A glutamate set in a helix among leucines and alanines marks this site on FlbT, a flagellar biosynthesis repressor from Roseobacteraceae. The binder is a nanobody, and residues are numbered sequentially along each chain, without an antibody numbering scheme. All structures here are computational predictions, and every effect is judged from the modelled interface rather than measured.

Target sequence: MGLRLTLHANDRVIVNGSIIRNVNNSRIVIEIENHSDVLRGEEIITQSEATTPVRRLCYFIQVALASPADRDASLPKAYSALDEVSAALGGSQGENLEEARTALHTRNFYKALQCLRPVMAYEDRLLALAHLAE

Starting nanobody: QVQLVESGGALVQPGGSLRLSCAASGFVVLYFKIRWYRQAPGKEREWVAGMKPFPSGKSYEDSVKGRFTISRDDARNTVYLQMNSLKPEDTAVYYCNVKGRSDYWGQGTQVTVSS

Backbone model:
Amino acid sequence: MGLRLTLHANDRVIVNGSIIRNVNNSRIVIEIENHSDVLRGEEIITQSEATTPVRRLCYFIQVALASPADRDASLPKAYSALDEVSAALGGSQGENLEEARTALHTRNFYKALQCLRPVMAYEDRLLALAHLAE
Amino acid sequence: QVQLVESGGALVQPGGSLRLSCAASGFVVLYFKIRWYRQAPGKEREWVAGMKPFPSGKSYEDSVKGRFTISRDDARNTVYLQMNSLKPEDTAVYYCNVKGRSDYWGQGTQVTVSS
């Protein structure tokens, strides 16, 4: 019936738009007893981490996934961010970006985030090159 | 591998307009600080305009503010400098620059504003 989540120290989960963080130094187990929109683990991007083009894109999708109330406000921002990323990275990441766009159009937000994981990894490589350049 | 190629420089009359292009290869312009500089004969190269990647921002030297606009076309990996209300003192070779591990420069494009 319920969903049991193991949260290590400082792990986060998003449940129906609420960001919950384990502030203890040890792992905890929580149970979500009713059906909820849940996003957890490495895929969660906080607002403060959403500073790069792909992370901003993922953050807006994450909000749409986890918060029906904020969905209508977040989706235009997600599409705008996707357009920016697609223009810049479409040559090397085009297939992943088009799959993410298709998933957004069908409201499959979790799939859209999955498609963007390799795009975020590619962005991290670009950021490493840019950082070295600074 | 990093390459910047400026184009669009021309001879124009005062009050005219030009759009300069900086075509980039070897890096993705979205993720870098890109700047325009210019150098008039006998003078040091001076900063004209800049574009920060994120947070996104544009900045301009005071004498060109309101007349020049920097912009970016990510699909073409190209940065532009739209120059309006050109004056004779805008006459210079214009360079784009990316700040990387070292500074990378293009070869420049000549802009001449003369009657």

At the outset, the binder's CDR1 loop lays Val28, Leu30, Tyr31 and Phe32 against the target, and Tyr31 hydrogen-bonds to that glutamate, Glu123. Phe54 in CDR2 meets the target's Thr52 and Pro53. In the framework, Arg72 forms a salt bridge with the target's Glu84, while Asp74 brings a like charge near it. Each candidate is compared with the template, the best design so far.

## Valine at 100

Problem: What does p.Gly100Val do in the binder's CDR3?

Solution: It scores above the template. Glycine only grazes the target's Ala133, whereas valine also brushes Leu129. The binder's Phe32 gains contact with Leu129, and its Lys99 with Ala133. The target's Glu84 loses its contact with Leu30, its salt bridge with Arg72 and its unfavorable neighbor Asp74. A shift toward the nonpolar helix may explain the gain. This candidate becomes the template.

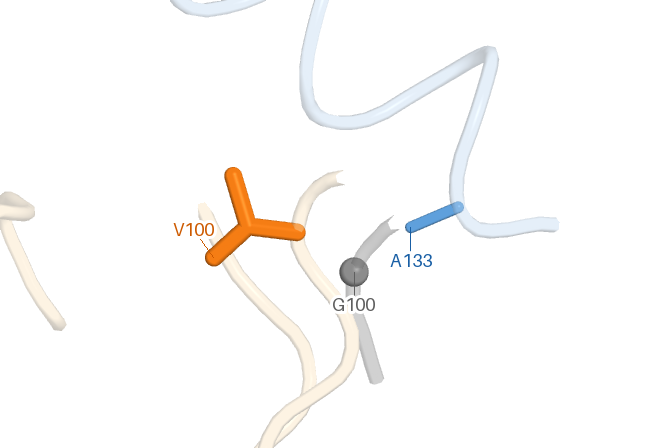
p.Gly100Val near the target's Ala133, with the old binder laid onto the new pose, the old side chain gray, the new one orange and target residues blue. Only one of the repeated predictions is pictured each time, with dashes for its possible hydrogen bonds; a bond that most other predictions lack is treated as absent in the text.

## Lysine at 32

Problem: How does the binder fare with p.Phe32Lys in CDR1?

Solution: The predicted effect is strongly negative. Phenylalanine rests against the target's Leu129 and Ala130, but with lysine the binder cannot be placed reliably. These nonpolar residues probably offer nothing to compensate for burying a charge.

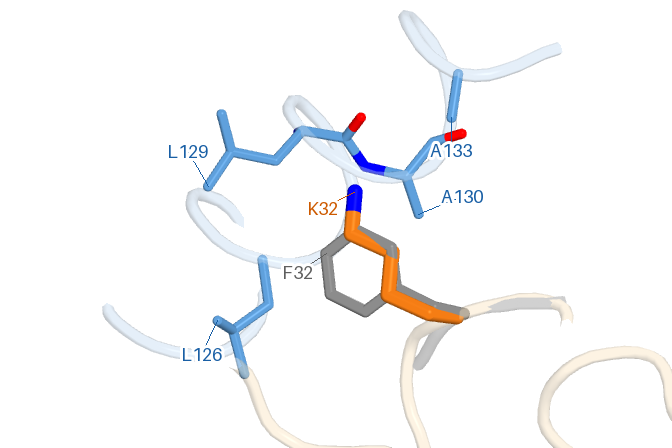
p.Phe32Lys laid onto the earlier pose, beside the target's Leu126, Leu129, Ala130 and Ala133.

## Isoleucine at 101

Problem: What follows from p.Arg101Ile in CDR3?

Solution: The candidate scores far below the template. Arginine and isoleucine both merely skim the target's Leu129, so the contacts do not explain the drop.

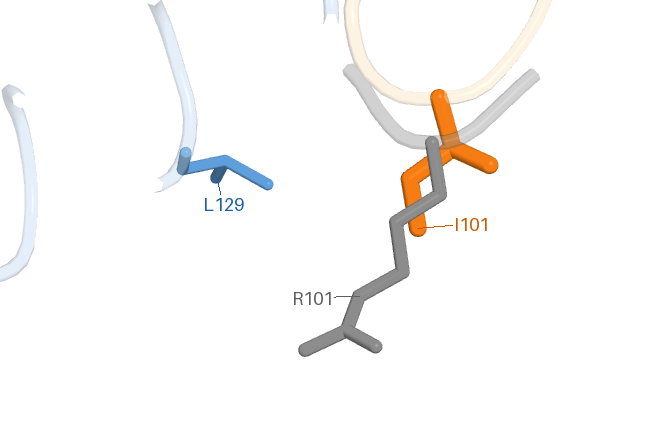
p.Arg101Ile beside the target's Leu129.

## Aspartate at 31

Problem: What is the effect of p.Tyr31Asp in CDR1?

Solution: It is predicted to be strongly negative. Tyrosine lies against the target's Pro53, Glu123, Leu126 and Leu127 and hydrogen-bonds to Glu123. Aspartate yields no dependable binding position. It lacks the ring, and its charge would be expected to repel the glutamate.

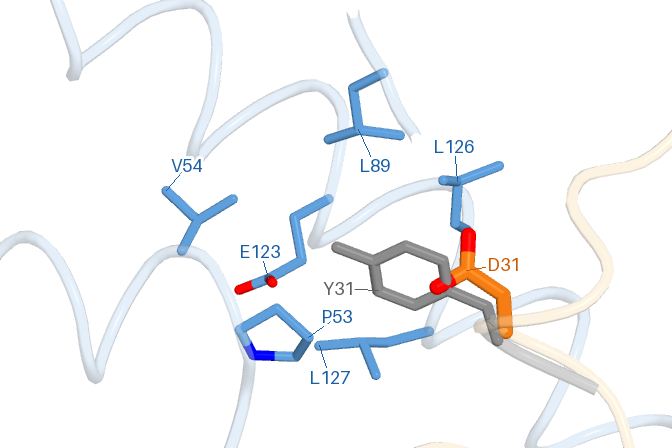
p.Tyr31Asp laid onto the earlier pose, among the target's Pro53, Leu89, Glu123, Leu126 and Leu127.

## Arginine at 31

Problem: How does a positive charge, p.Tyr31Arg, compare?

Solution: This scores far below the template, and the binder's placement becomes uncertain. Arginine could in principle pair with the target's Glu123, but it probably cannot replace the tyrosine ring among the surrounding proline and leucines.

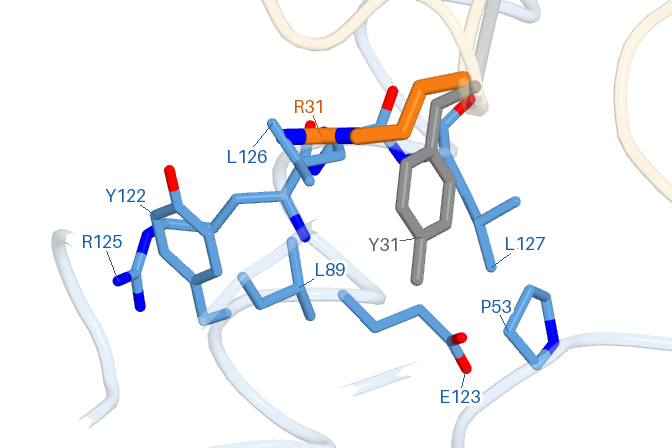
p.Tyr31Arg laid onto the earlier pose, near the target's Pro53, Glu123, Leu126 and Leu127.

## Glycine at 31

Problem: What happens when p.Tyr31Gly removes the side chain?

Solution: A large negative effect is predicted, with no trustworthy arrangement of the complex. Glycine adds neither charge nor bulk, which suggests that losing tyrosine's packing and its hydrogen bond to the target's Glu123 is damaging in itself.

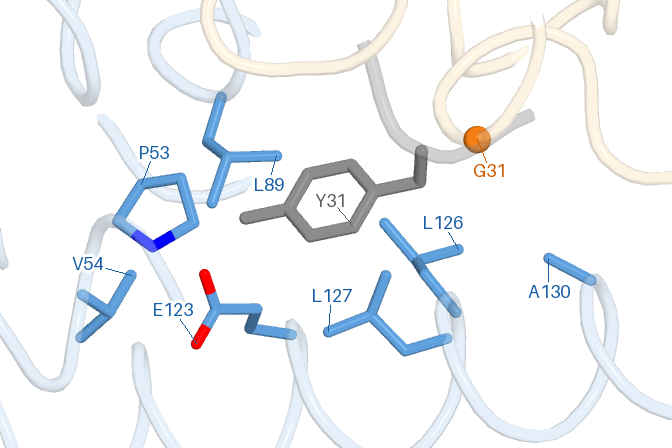
p.Tyr31Gly with the target's Pro53, Glu123, Leu126 and Leu127.

## Valine at 54

Problem: Where does p.Phe54Val, in CDR2, leave the design?

Solution: It scores far below the template. Phenylalanine spans the target's Thr51, Thr52, Pro53 and Leu127, while valine keeps only Pro53. The binder's Asp74 also returns to the vicinity of the target's Glu84. Reduced coverage and renewed repulsion may together account for the loss.

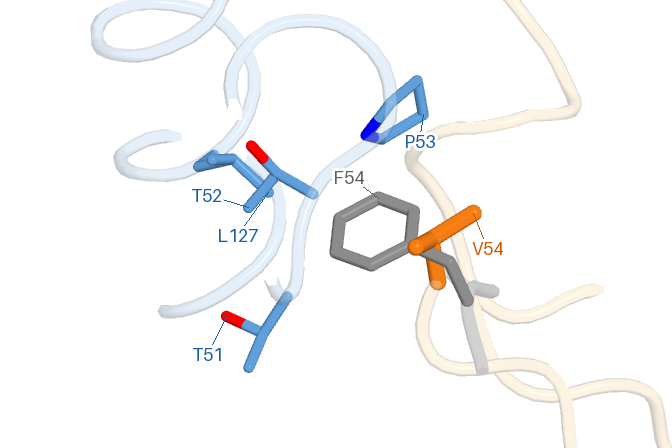
p.Phe54Val beside the target's Thr51, Thr52, Pro53 and Leu127.

## Phenylalanine at 28

Problem: What does p.Val28Phe bring to CDR1?

Solution: Its predicted effect is strongly negative. Valine nestles against the target's Ala88, Leu89 and Leu126, whereas the phenylalanine variant finds no convincing position. Both side chains are hydrophobic, so the ring is probably too large for the space.

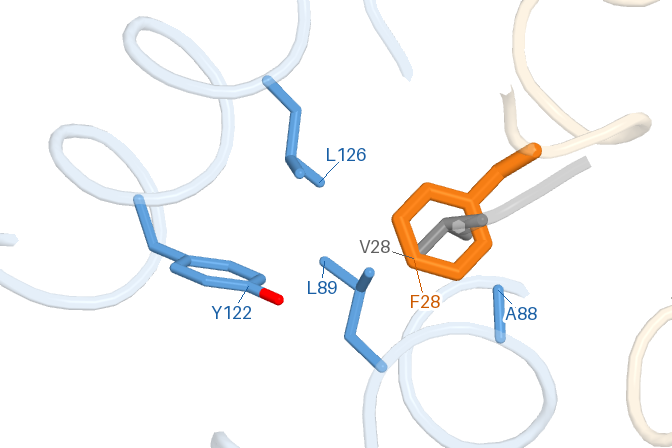
p.Val28Phe near the target's Ala88, Leu89, Tyr122 and Leu126.

## Valine at 101

Problem: How does p.Arg101Val perform in CDR3?

Solution: The candidate scores far below the template. Arginine's faint contact with the target's Leu129 gives way to no consistent contact, a small difference for so large a drop. Valine and isoleucine both branch close to the backbone and might disturb the loop, though the contacts cannot establish this.

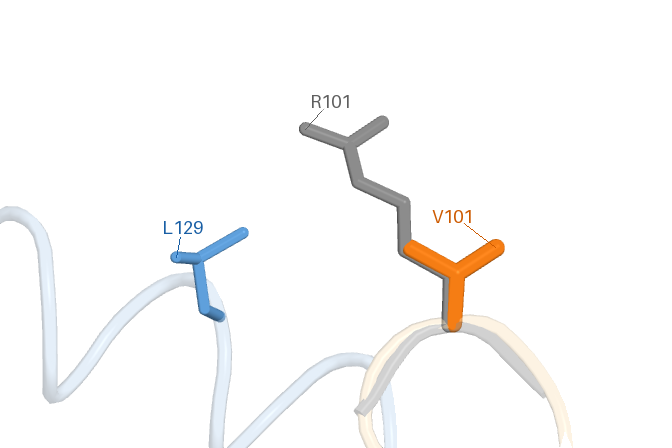
p.Arg101Val with the target's Leu129.

## Tyrosine at 100

Problem: What comes of placing a ring in CDR3 with p.Val100Tyr?

Solution: The predicted effect is negative. Like valine, tyrosine only brushes the target's Leu129 and Ala133, and the binder's Lys99 loses its contact with Ala133. The extra bulk adds no packing and may push its neighbor away.

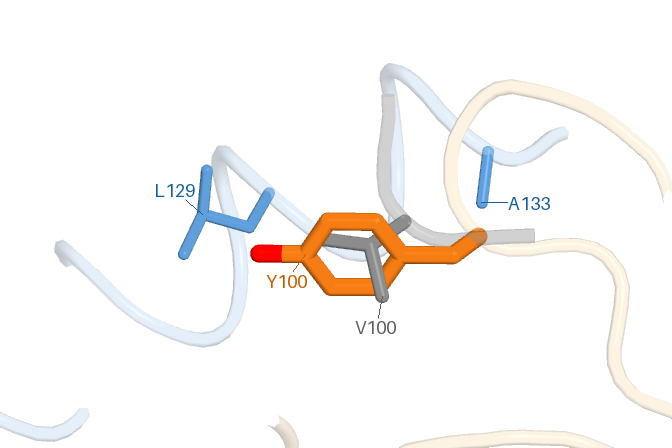
p.Val100Tyr beside the target's Leu129 and Ala133.

## Arginine at 99

Problem: Does p.Lys99Arg make a difference in CDR3?

Solution: It scores about level with the template, which stays. Both long, positively charged side chains lean on the target's Ala133, whose methyl group presumably does little to distinguish them.

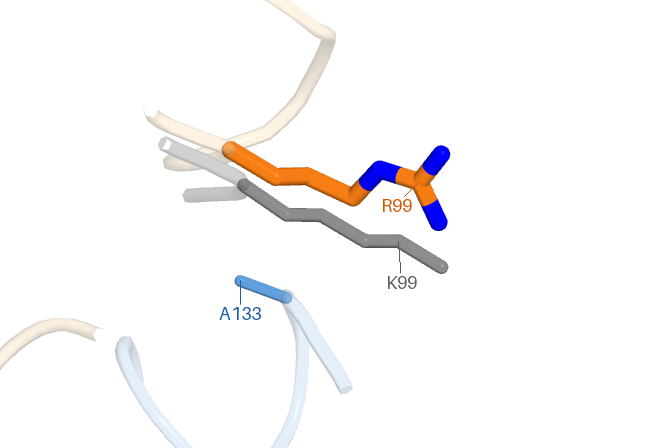
p.Lys99Arg next to the target's Ala133.

## Proline at 28

Problem: How does CDR1 respond to p.Val28Pro?

Solution: The predicted effect is positive. Proline gives up valine's contact with the target's Ala88 but keeps Leu89 and Leu126, and the binder's Arg101 now settles against Leu129. Compact and nonpolar, proline may steady the loop without the crowding suspected for phenylalanine. This candidate becomes the template, carrying p.Gly100Val with it.

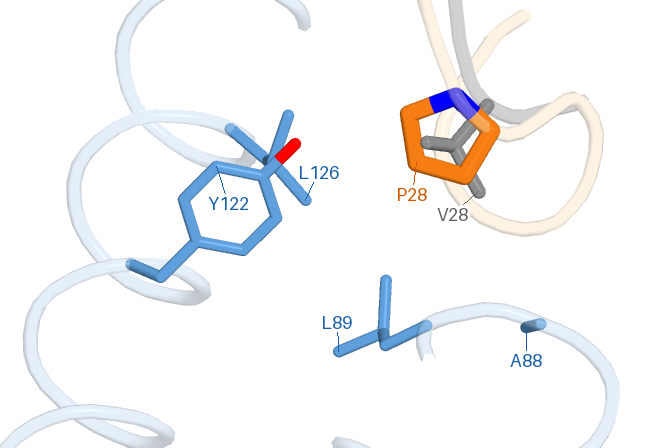
p.Val28Pro near the target's Ala88, Leu89, Tyr122 and Leu126.

## Arginine at 31, with Pro28

Problem: What does p.Tyr31Arg do on the new template?

Solution: It again scores far below the template. Tyrosine here touches the target's Leu89 as well as Pro53, Glu123, Leu126 and Leu127, and retains its hydrogen bond. Arginine leaves the complex poorly defined, so the apparent need for tyrosine holds on both templates.

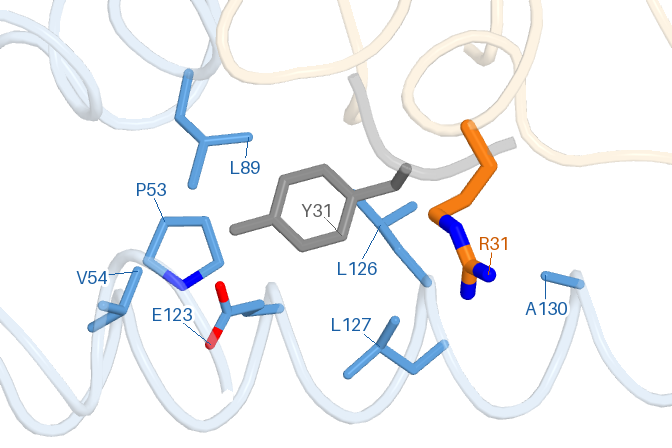
p.Tyr31Arg among the target's Pro53, Leu89, Glu123, Leu126 and Leu127.

## Arginine at 99, with Pro28

Problem: How does p.Lys99Arg fare in this setting?

Solution: The predicted effect is essentially neutral. Arginine takes over lysine's contact with the target's Ala133, as it does on the earlier template, and the change is not carried forward.

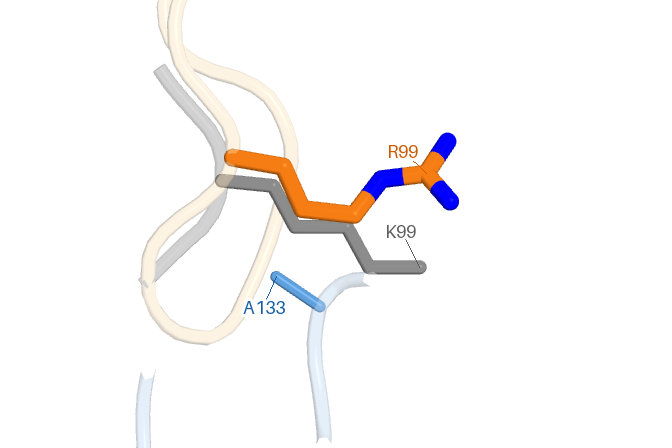
p.Lys99Arg beside the target's Ala133.

## Serine at 99

Problem: What happens with the shorter, uncharged side chain of p.Lys99Ser?

Solution: The candidate scores on a par with the template, which is kept. Serine only just reaches the target's Ala133, where lysine makes fuller contact. Neither length nor charge seems to matter much here.

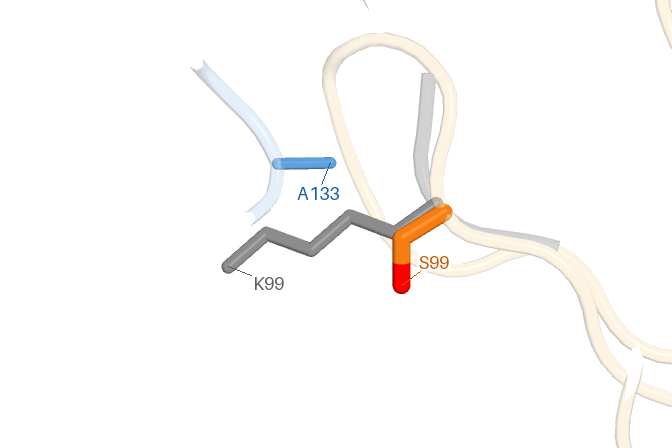
p.Lys99Ser with the target's Ala133.

## Isoleucine at 54

Problem: What is the result of p.Phe54Ile in CDR2?

Solution: It scores about the same as the template and is not adopted. Phenylalanine meets the target's Thr52, Pro53 and Leu127, and isoleucine only Pro53. Valine keeps that same contact yet fares far worse, so these contacts alone do not explain the difference. Isoleucine's extra carbon, the different template or the absence of renewed repulsion at the target's Glu84 could each matter.

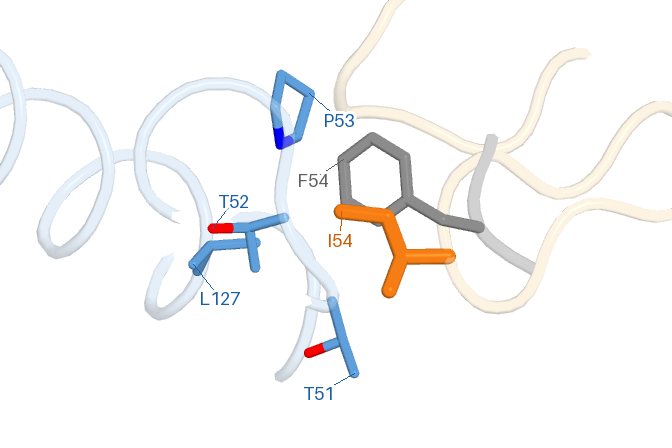
p.Phe54Ile beside the target's Thr51, Thr52, Pro53 and Leu127.

## Tryptophan at 32

Problem: How does the larger ring of p.Phe32Trp affect the design?

Solution: The predicted effect is strongly negative. Phenylalanine covers the target's Leu126, Leu129 and Ala130, but tryptophan retains only Ala130, and the binder's Arg101 loses Leu129. Leu30, Arg72 and Asp74 resume their starting interactions with the target's Glu84, including both salt bridge and repulsion. The bulkier ring seems to tip the binder back toward its original position.

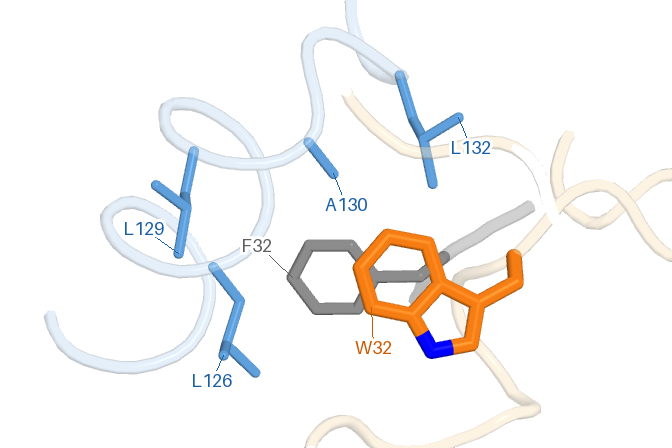
p.Phe32Trp near the target's Leu126, Leu129, Ala130 and Leu132.

## Threonine at 31

Problem: What does p.Tyr31Thr, which keeps a hydroxyl group, do?

Solution: It scores far below the template, and no reliable complex emerges. Threonine is probably too short to reach the target's Glu123 or to fill the space that tyrosine occupies among Pro53, Leu89, Leu126 and Leu127.

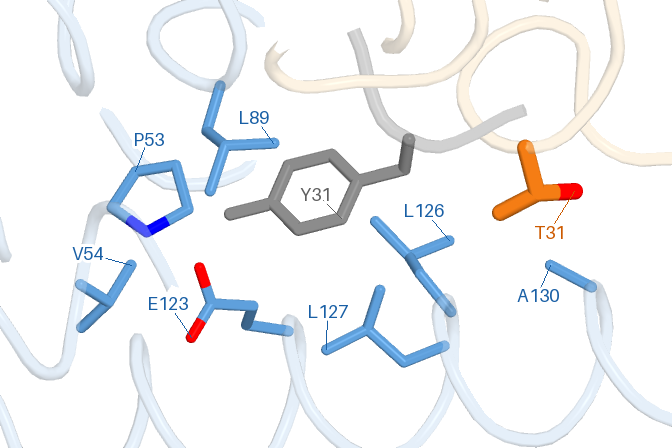
p.Tyr31Thr among the target's Pro53, Leu89, Glu123, Leu126 and Leu127.

## The resulting design

The best design overall is p.Val28Pro + p.Gly100Val. It scores far above the starting nanobody, and its interface is predicted with moderate confidence.

Final nanobody: QVQLVESGGALVQPGGSLRLSCAASGFPVLYFKIRWYRQAPGKEREWVAGMKPFPSGKSYEDSVKGRFTISRDDARNTVYLQMNSLKPEDTAVYYCNVKVRSDYWGQGTQVTVSS

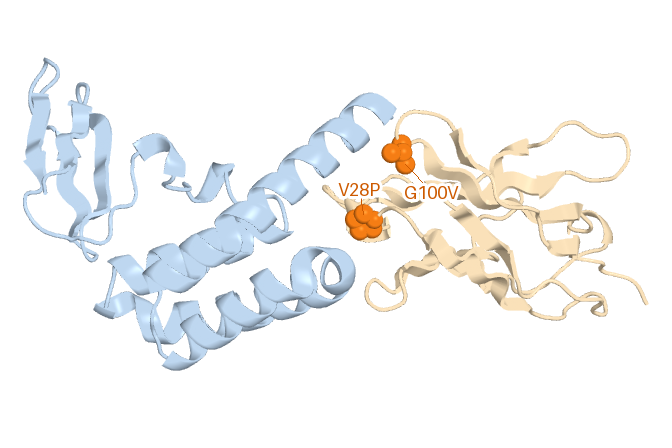
The whole final complex, with the target pale blue, the binder pale orange and the side chains that differ from the start as orange spheres.

## What this target wants

The predictions favor nonpolar side chains fitted closely to the target's helices, with CDR1 carrying much of the interface. The binder's Tyr31 is central, pairing a ring among proline and leucines with a hydrogen bond to the target's Glu123. Binder position 32 favors phenylalanine against Leu126, Leu129 and Ala130, and position 28 a compact proline against Leu89 and Leu126. Leu30 touches the target's Pro53 and Ala88 but remains untested.

In the other loops, the predictions favor phenylalanine or isoleucine at 54 beside the target's Pro53, valine at 100 beside Leu129, and arginine at 101 for unclear reasons. Position 99 accepts lysine, arginine or serine.

They disfavor charged or small residues at 31, lysine or tryptophan at 32, large rings at 28 and 100, valine at 54, and valine or isoleucine at 101. The salt bridge to the target's Glu84 appears dispensable, and the favored designs keep the binder's Asp74 away from that like charge.